The target is an SRPBCC family protein from Halosimplex: MRAAISRVVHASPETVAERLTPRAVVEAEGRFAVKDVSVEGDRTVVTAWPSGHPFATRFAFEDRPDGFAYWRLSEARPFVTAETTVTLVPEGDGERTRVEVASEVETAVPLPLVERAAARRRRRDIERLVARLDEIVH

The starting design is a 63-residue minibinder: MSSSEKDGRLRRLIRRFIAIMRRSPPTPETREEMAEIIRAIARISPDGIEYLLDVVDDYDFDA

Here is the predicted structure of the unmutated complex.
């Protein structure tokens, strides 16, 4: 299932790209506290602690031509996966940016109620990110 | 049903769901049992399935 939200911000794509860091993204989604950010080859890896859980979670970030993509790293078969793409689209004379956030959400057990709940939860995560864009870029 | 009774029942349903997931790959029978648990969770709480997802997100089913 897909969860997608976009918003226009009053900052250039260059400014948004500089300010919308992997740390800022993970913090803005609001389910994790960031503990570490490291560069591993052509990836940036964010280590974070979920609220209410004793386990660290890791996220990989990779550049894309017009933005970046990120997903949770897992060595086991996770129950829910989501690959998220952030695309920065210039608007006006480059003084504004449409930030497009899209997640493809999958579950290990494809039951309709589970899939819908996973997509709803992911949409709220993205809504929290999008709601904080002005704070992040200014 | 009281808030405390709902929480207890919800936790028991989640533990049953996880136990099914640990024992075997999905079969028609286990898929039906999981579907029944999902429906029961949804009846107890509007947020119950999302709570289940939070609990199982990092669960290692290969350990």
């Amino acid at each position: 299932m897909r969860a997608a939200i976009s918003r226009v911000v009053h900052a250039s794509p260059e400014t948004v790209a500089e300010r919308l860091t992997p740390r800022a993204v993970v913090e803005a989604e609001g389910r994790f506290a960031v503990k570490d950010v490291s560069v591993e080859g052509d990836r940036t890896v964010v280590t974070a602690w979920p609220s209410g859980h004793p386990f660290a979670t890791r996220f990989a970030f990779e550049d894309r031509p017009d933005g970046f993509a990120y997903w949770r790293l897992s060595e086991a078969r996770p129950f829910v996966t989501a690959e998220t793409t952030v695309t920065l689209v210039p608007e006006g004379d480059g003084e504004r940016t449409r930030v497009e956030v899209a997640s493809e959400v999958e579950t290990a057990v494809p039951l309709p109620l589970v899939e819908r709940a996973a997509a709803r939860r992911r949409r709220r995560d993205i809504e929290r990110l999008v709601a904080r864009l002005d704070e992040i870029v200014h | 049903m009281s808030s405390s009774e709902k929480d207890g029942r919800l936790r028991r349903l989640i533990r049953r769901f996880i136990a099914i997931m640990r024992r075997s790959p999905p079969t028609p029978e286990t898929r039906e049992e999981m579907a029944e648990i999902i429906r029961a969770i949804a009846r107890i709480s509007p947020d119950g399935i999302e709570y289940l997802l939070d609990v199982v997100d990092d669960y290692d089913f290969d350990a």

The binder lies against a target helix bearing Leu113, Val114, Ala117 and Ala118, and against loops bearing Phe79 and Val109. Target arginines, including Arg72, Arg121 and Arg124, border this nonpolar patch. All structures and binding effects here are predicted by computation, not measured in a laboratory.

Each step edits the best design so far and is compared with it. Edited residues always belong to the binder.

Would a variant with glutamine in place of Glu50 and glycine in place of Leu53 outcompete the starting design?

Result: No, it is predicted to lose badly, with no reliable placement on the target. In helix 3, Glu50 forms salt bridges with target Arg120 and Arg124, while Leu53 packs against Phe79, Ala117, Ala118 and Arg121. Losing the charge, the nonpolar side chain or both could be responsible.

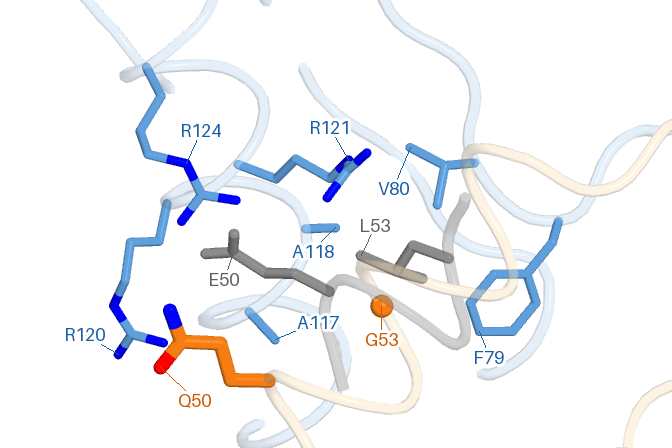
Glutamine 50 and glycine 53 near target Phe79, Arg120 and Arg124, with old side chains gray, new ones orange and target residues blue. Throughout, dashed lines are the polar contacts of just the one model drawn; the text follows the consensus of the predictions, so the two can differ.

Will alanine in place of both Ile49 and Glu50 let the binder engage the target more strongly?

Result: No, less strongly in the prediction, and its position becomes uncertain. Ile49, also in helix 3, rests on target Leu113 and Ala117. Alanine probably covers less of that surface, and it cannot replace Glu50's salt bridges.

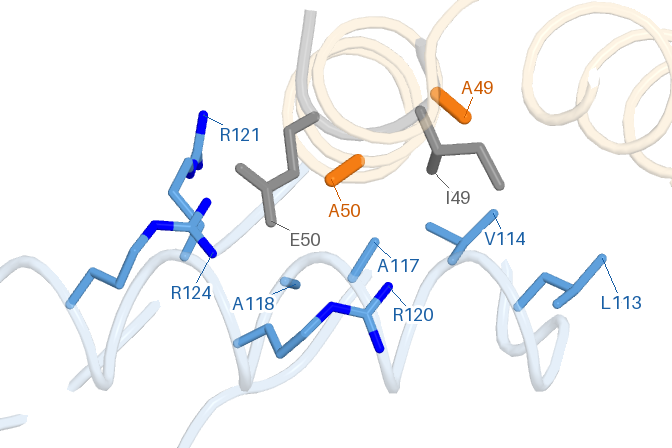
Alanines 49 and 50, overlaid on the earlier pose, near target Leu113, Ala117 and Arg124.

Evaluate arginine in place of Phe17 and isoleucine in place of Asp62: better binder, worse binder or equivalent?

Result: A far worse binder, as modelled, without a dependable pose. Phe17 in helix 1 packs against target Phe79, and Asp62 in the tail pairs with target Arg77. Putting a charge where two rings meet may be costly, though the tail also loses its acid.

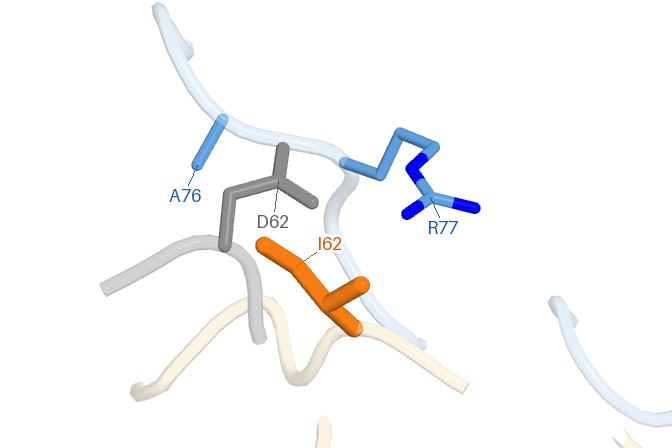
Isoleucine 62, overlaid on the earlier pose, near target Ala76 and Arg77.

Do valine in place of Met34 and phenylalanine in place of Leu53 improve affinity?

Result: No, predicted affinity is steady. Valine in helix 2 still touches target Val109. Phenylalanine keeps leucine's partners and adds target Val80, while binder Ile49 loses target Ala117. Position 53 apparently has room for a nonpolar ring.

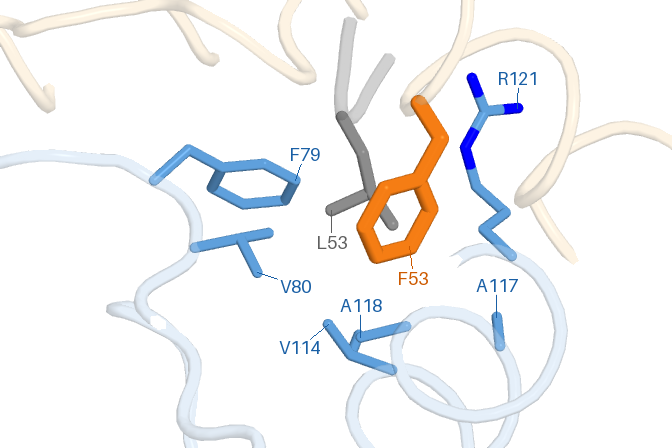
Phenylalanine 53 among target Phe79, Val80, Ala117 and Ala118.

In which direction do tyrosine in place of Met21 and alanine in place of Arg31 push binding?

Result: Upward, by prediction, and both edits are carried forward. In helix 1, methionine meets only target Phe79, whereas tyrosine also reaches Ala108 and Val109. Position 31 in helix 2 merely grazes that target loop before and after. The ring's wider coverage is a plausible cause, but it is not tested alone.

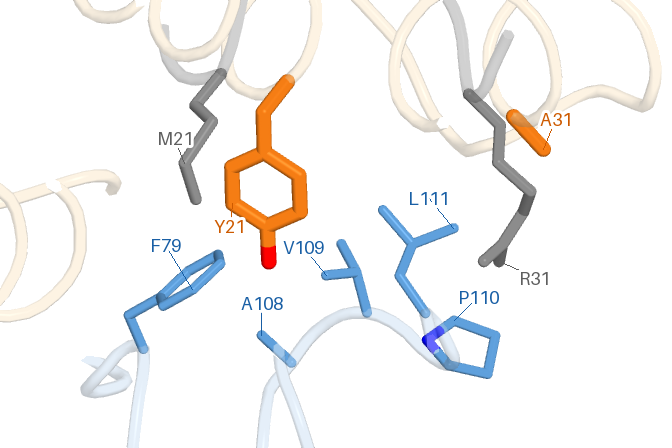
Tyrosine 21 and alanine 31 beside target Phe79 and Ala108 through Leu111.

Would a variant with arginine in place of Ile49 and alanine in place of Leu53 outcompete the best design so far?

Result: No, it is expected to lose by a wide margin, and no clear pose emerges. The original pair covers the target helix from Leu113 to Ala118. Arginine brings charge to that oily surface, and alanine probably leaves a gap.

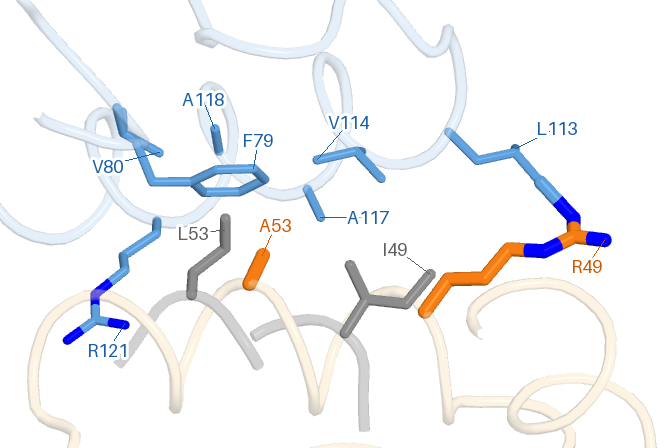
Arginine 49 and alanine 53 near target Leu113, Val114, Ala117 and Ala118.

Will tyrosine in place of Phe17 and proline in place of Glu50 strengthen engagement?

Result: No, predicted engagement is much weaker and the placement unreliable. Tyrosine adds a hydroxyl to the ring that meets target Phe79. Proline removes the salt bridge to target Arg124 and may distort helix 3. Either could hurt.

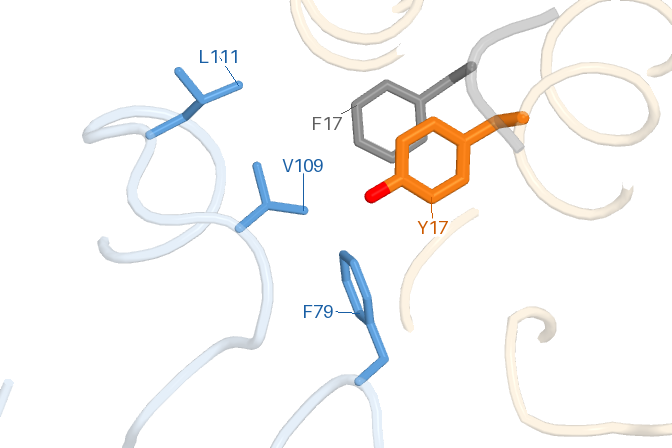
Tyrosine 17 near target Phe79, Val109 and Leu111.

Evaluate tyrosine in place of both Leu53 and Asp62: better, worse or equivalent?

Result: Far worse, as computed. Tyr53 keeps leucine's partners and position 62 barely meets the target either way, but the binder shifts. Its Tyr21 loses target Ala108 and its Ile38 loses Leu113, while new contacts form elsewhere. Since phenylalanine is tolerated at 53, the hydroxyl may fit poorly, although the tail edit could contribute.

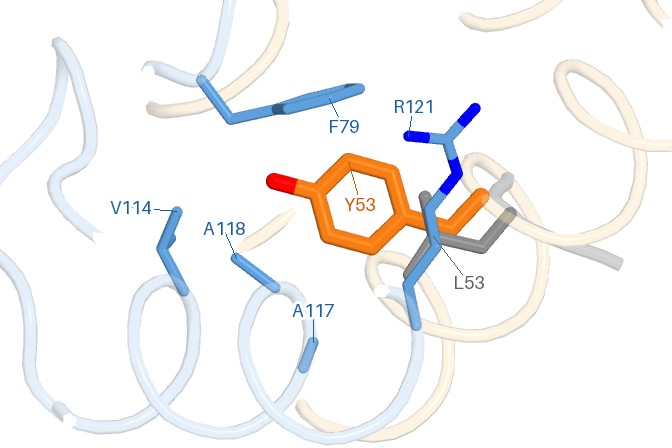
Tyrosine 53 near target Phe79, Ala118 and Arg121, with the old binder overlaid on the new pose.

Do asparagine in place of Ile38 and tyrosine in place of Asp58 improve affinity?

Result: Yes, predicted affinity improves, and both edits are kept. In helix 3, Asp58 hydrogen-bonds to target His53, whereas tyrosine packs against Phe32, Pro50 and Arg72. Asn38 in helix 2 retains target Leu113 but gives up Val114. Binder Tyr21 also gains a hydrogen bond to the backbone of target Arg77. The new ring's packing may explain the gain.

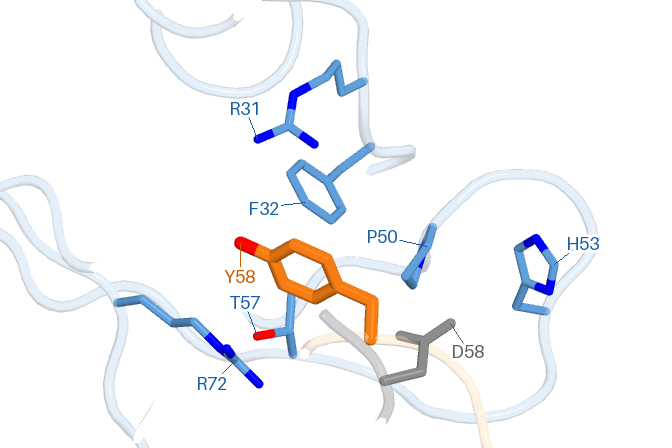
Tyrosine 58 among target Phe32, Pro50, His53 and Arg72.

In which direction do valine in place of Tyr21 and arginine in place of Leu53 push binding?

Result: Steeply downward in the model, which cannot place the binder with confidence. Valine lacks tyrosine's reach toward target Phe79 and Ala108, and cannot make its hydrogen bond. Arginine puts positive charge on a nonpolar patch beside target Arg121, probably a poor match.

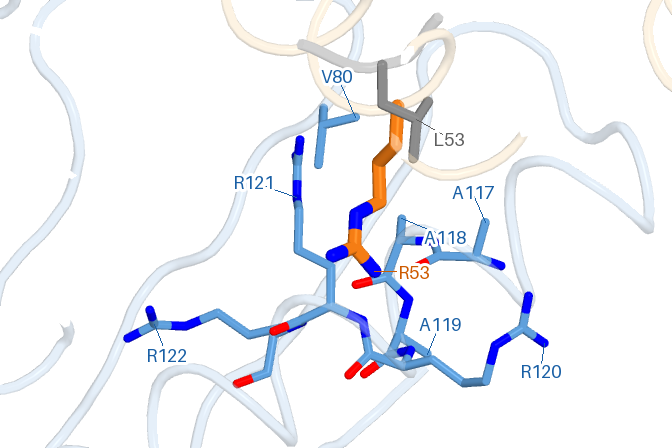
Arginine 53, overlaid on the earlier pose, near target Ala117, Ala118 and Arg121.

Would a variant with valine in place of Leu53 and glutamine in place of Asp54 outcompete the best design so far?

Result: Plausibly not; they are predicted to be evenly matched. Valine keeps only target Ala118, and glutamine turns the salt bridge with target Arg121 into a hydrogen bond. Gains elsewhere, including binder Glu50 pairing with target Arg120, may offset the losses.

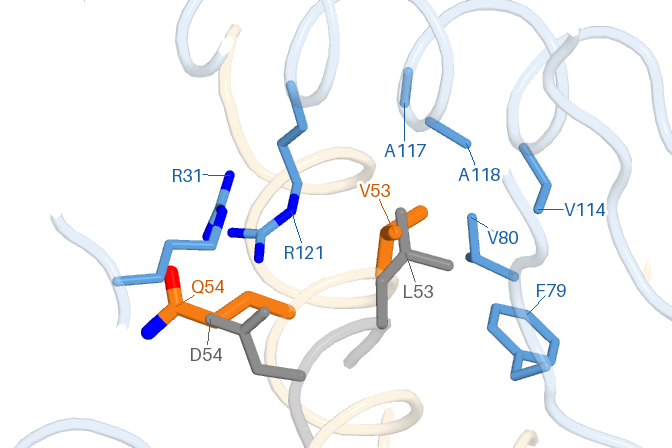
Valine 53 and glutamine 54 near target Ala118 and Arg121.

Will phenylalanine in place of Tyr21, tryptophan in place of Met34 and proline in place of Ile49 strengthen engagement?

Result: No, modelled binding is far weaker, with no settled pose. Phenylalanine cannot hydrogen-bond to target Arg77, and tryptophan may crowd target Val109 and Leu111. Proline replaces a side chain spanning target Leu113, Val114 and Ala117 and may disturb helix 3. The three effects cannot be separated.

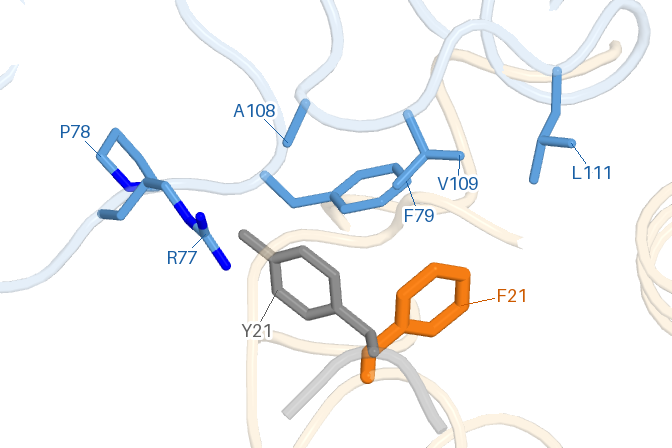
Phenylalanine 21, overlaid on the earlier pose, near target Arg77, Phe79 and Ala108.

Evaluate glycine in place of Tyr59 and proline in place of Phe61: better, worse or equivalent?

Result: Better, by prediction, so both tail edits stay. Tyr59 packs against and hydrogen-bonds to target His53; glycine bonds to it through the backbone. Pro61 packs on the same histidine, whereas Phe61 has no steady partner by this step. Binder Tyr58 also gains His53, though Tyr21 loses its hydrogen bond. Glycine and proline may help the tail turn around the histidine.

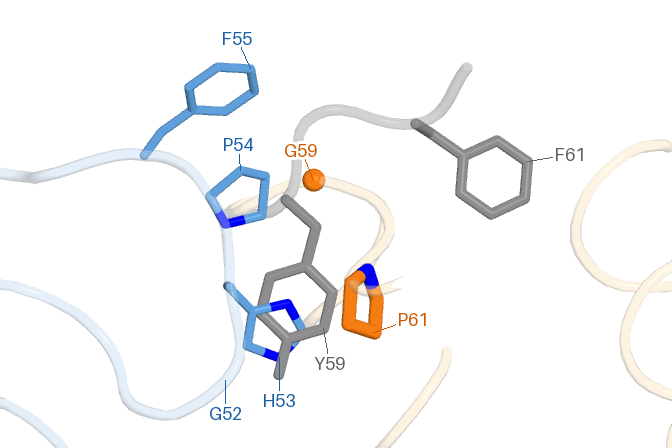
Glycine 59 and proline 61 beside the target loop from Gly52 to Phe55.

Do aspartate in place of Arg22, leucine in place of Ala31 and asparagine in place of Asp62 improve affinity?

Result: Yes, computed affinity improves, and all three are carried forward. Ala31 only brushes target Leu111, while the longer leucine packs against Pro110. Positions 22 and 62 have no steady target contact before or after. The added packing may help, as may a more negative binder facing so many arginines.

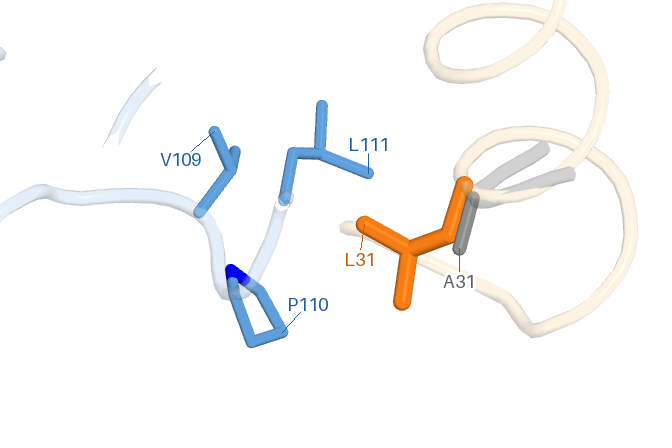
Leucine 31 beside target Val109, Pro110 and Leu111.

In which direction do valine in place of Ile18 and valine in place of Ile49 push binding?

Result: Nowhere; predicted binding stays put. Position 18 in helix 1 makes no lasting target contact, and Val49 still meets target Leu113, Val114 and Ala117. A slightly smaller branched side chain seems sufficient.

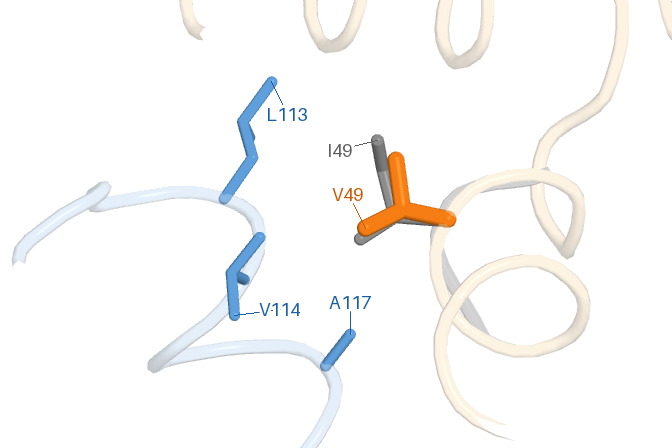
Valine 49 against target Leu113, Val114 and Ala117.

Would a variant with tyrosine in place of Ile49 and isoleucine in place of Tyr58 outcompete the best design so far?

Result: No, it is predicted to fall far behind, with its placement in doubt. Tyrosine may be too bulky against the target helix. Isoleucine probably cannot match the ring's spread across target Phe32, Pro50, His53, Thr57 and Arg72.

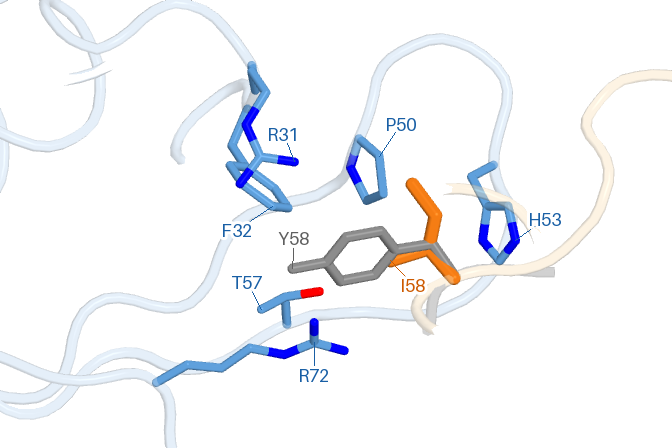
Isoleucine 58, overlaid on the earlier pose, near target Phe32, Pro50, His53 and Arg72.

Will lysine in place of Arg39 and threonine in place of Val56 strengthen engagement?

Result: No, it is expected to be about as strong. Position 39 in helix 2 stays positive and only skims target Leu113. Threonine in helix 3 resembles valine in shape and still packs against target Phe79.

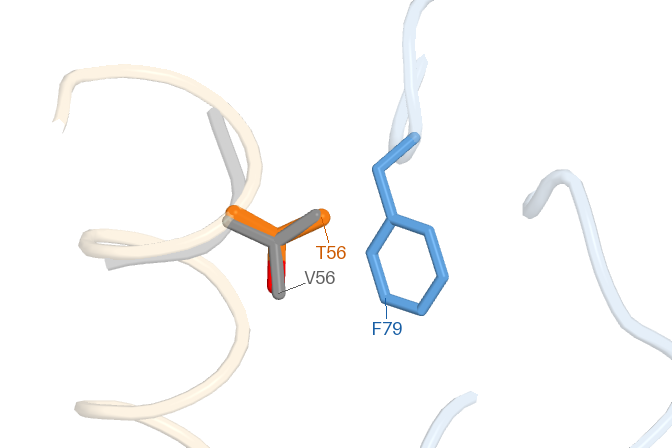
Threonine 56 against target Phe79.

The best design overall is predicted to bind far better than the start, with a confidently modelled interface. It carries Tyr21, Asp22, Leu31, Asn38, Tyr58, Gly59, Pro61 and Asn62: MSSSEKDGRLRRLIRRFIAIYDRSPPTPETLEEMAEINRAIARISPDGIEYLLDVVDYGDPNA

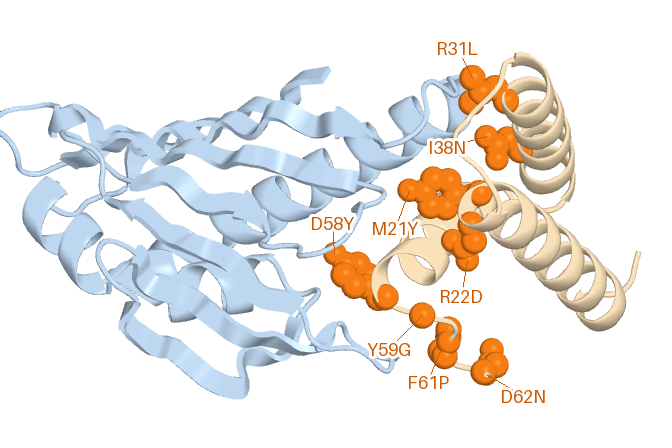
The final complex, with the target pale blue, the binder pale orange and side chains that differ from the start as orange spheres.

The predictions favor a nonpolar center built on helix 3. Binder position 49 suits isoleucine or valine against target Leu113, Val114 and Ala117. Position 53 suits leucine between target Phe79 and Ala118, with phenylalanine or valine tolerated. Binder Phe17, Tyr21 and Val56 surround target Phe79.

Around that center, they favor binder Glu50, Asp54 and Asp57 facing the target's arginines, although glutamine is tolerated at 54. Improved designs add Leu31 against target Pro110, Tyr58 over target Phe32 and Pro50, and Gly59 and Pro61 at target His53.

They argue against arginine at binder positions 17, 49 or 53, very small side chains or tyrosine at 49 or 53, proline at 49 or 50, and giving up Glu50, Tyr21 or Tyr58. Because every step combines edits, each of these preferences is an inference.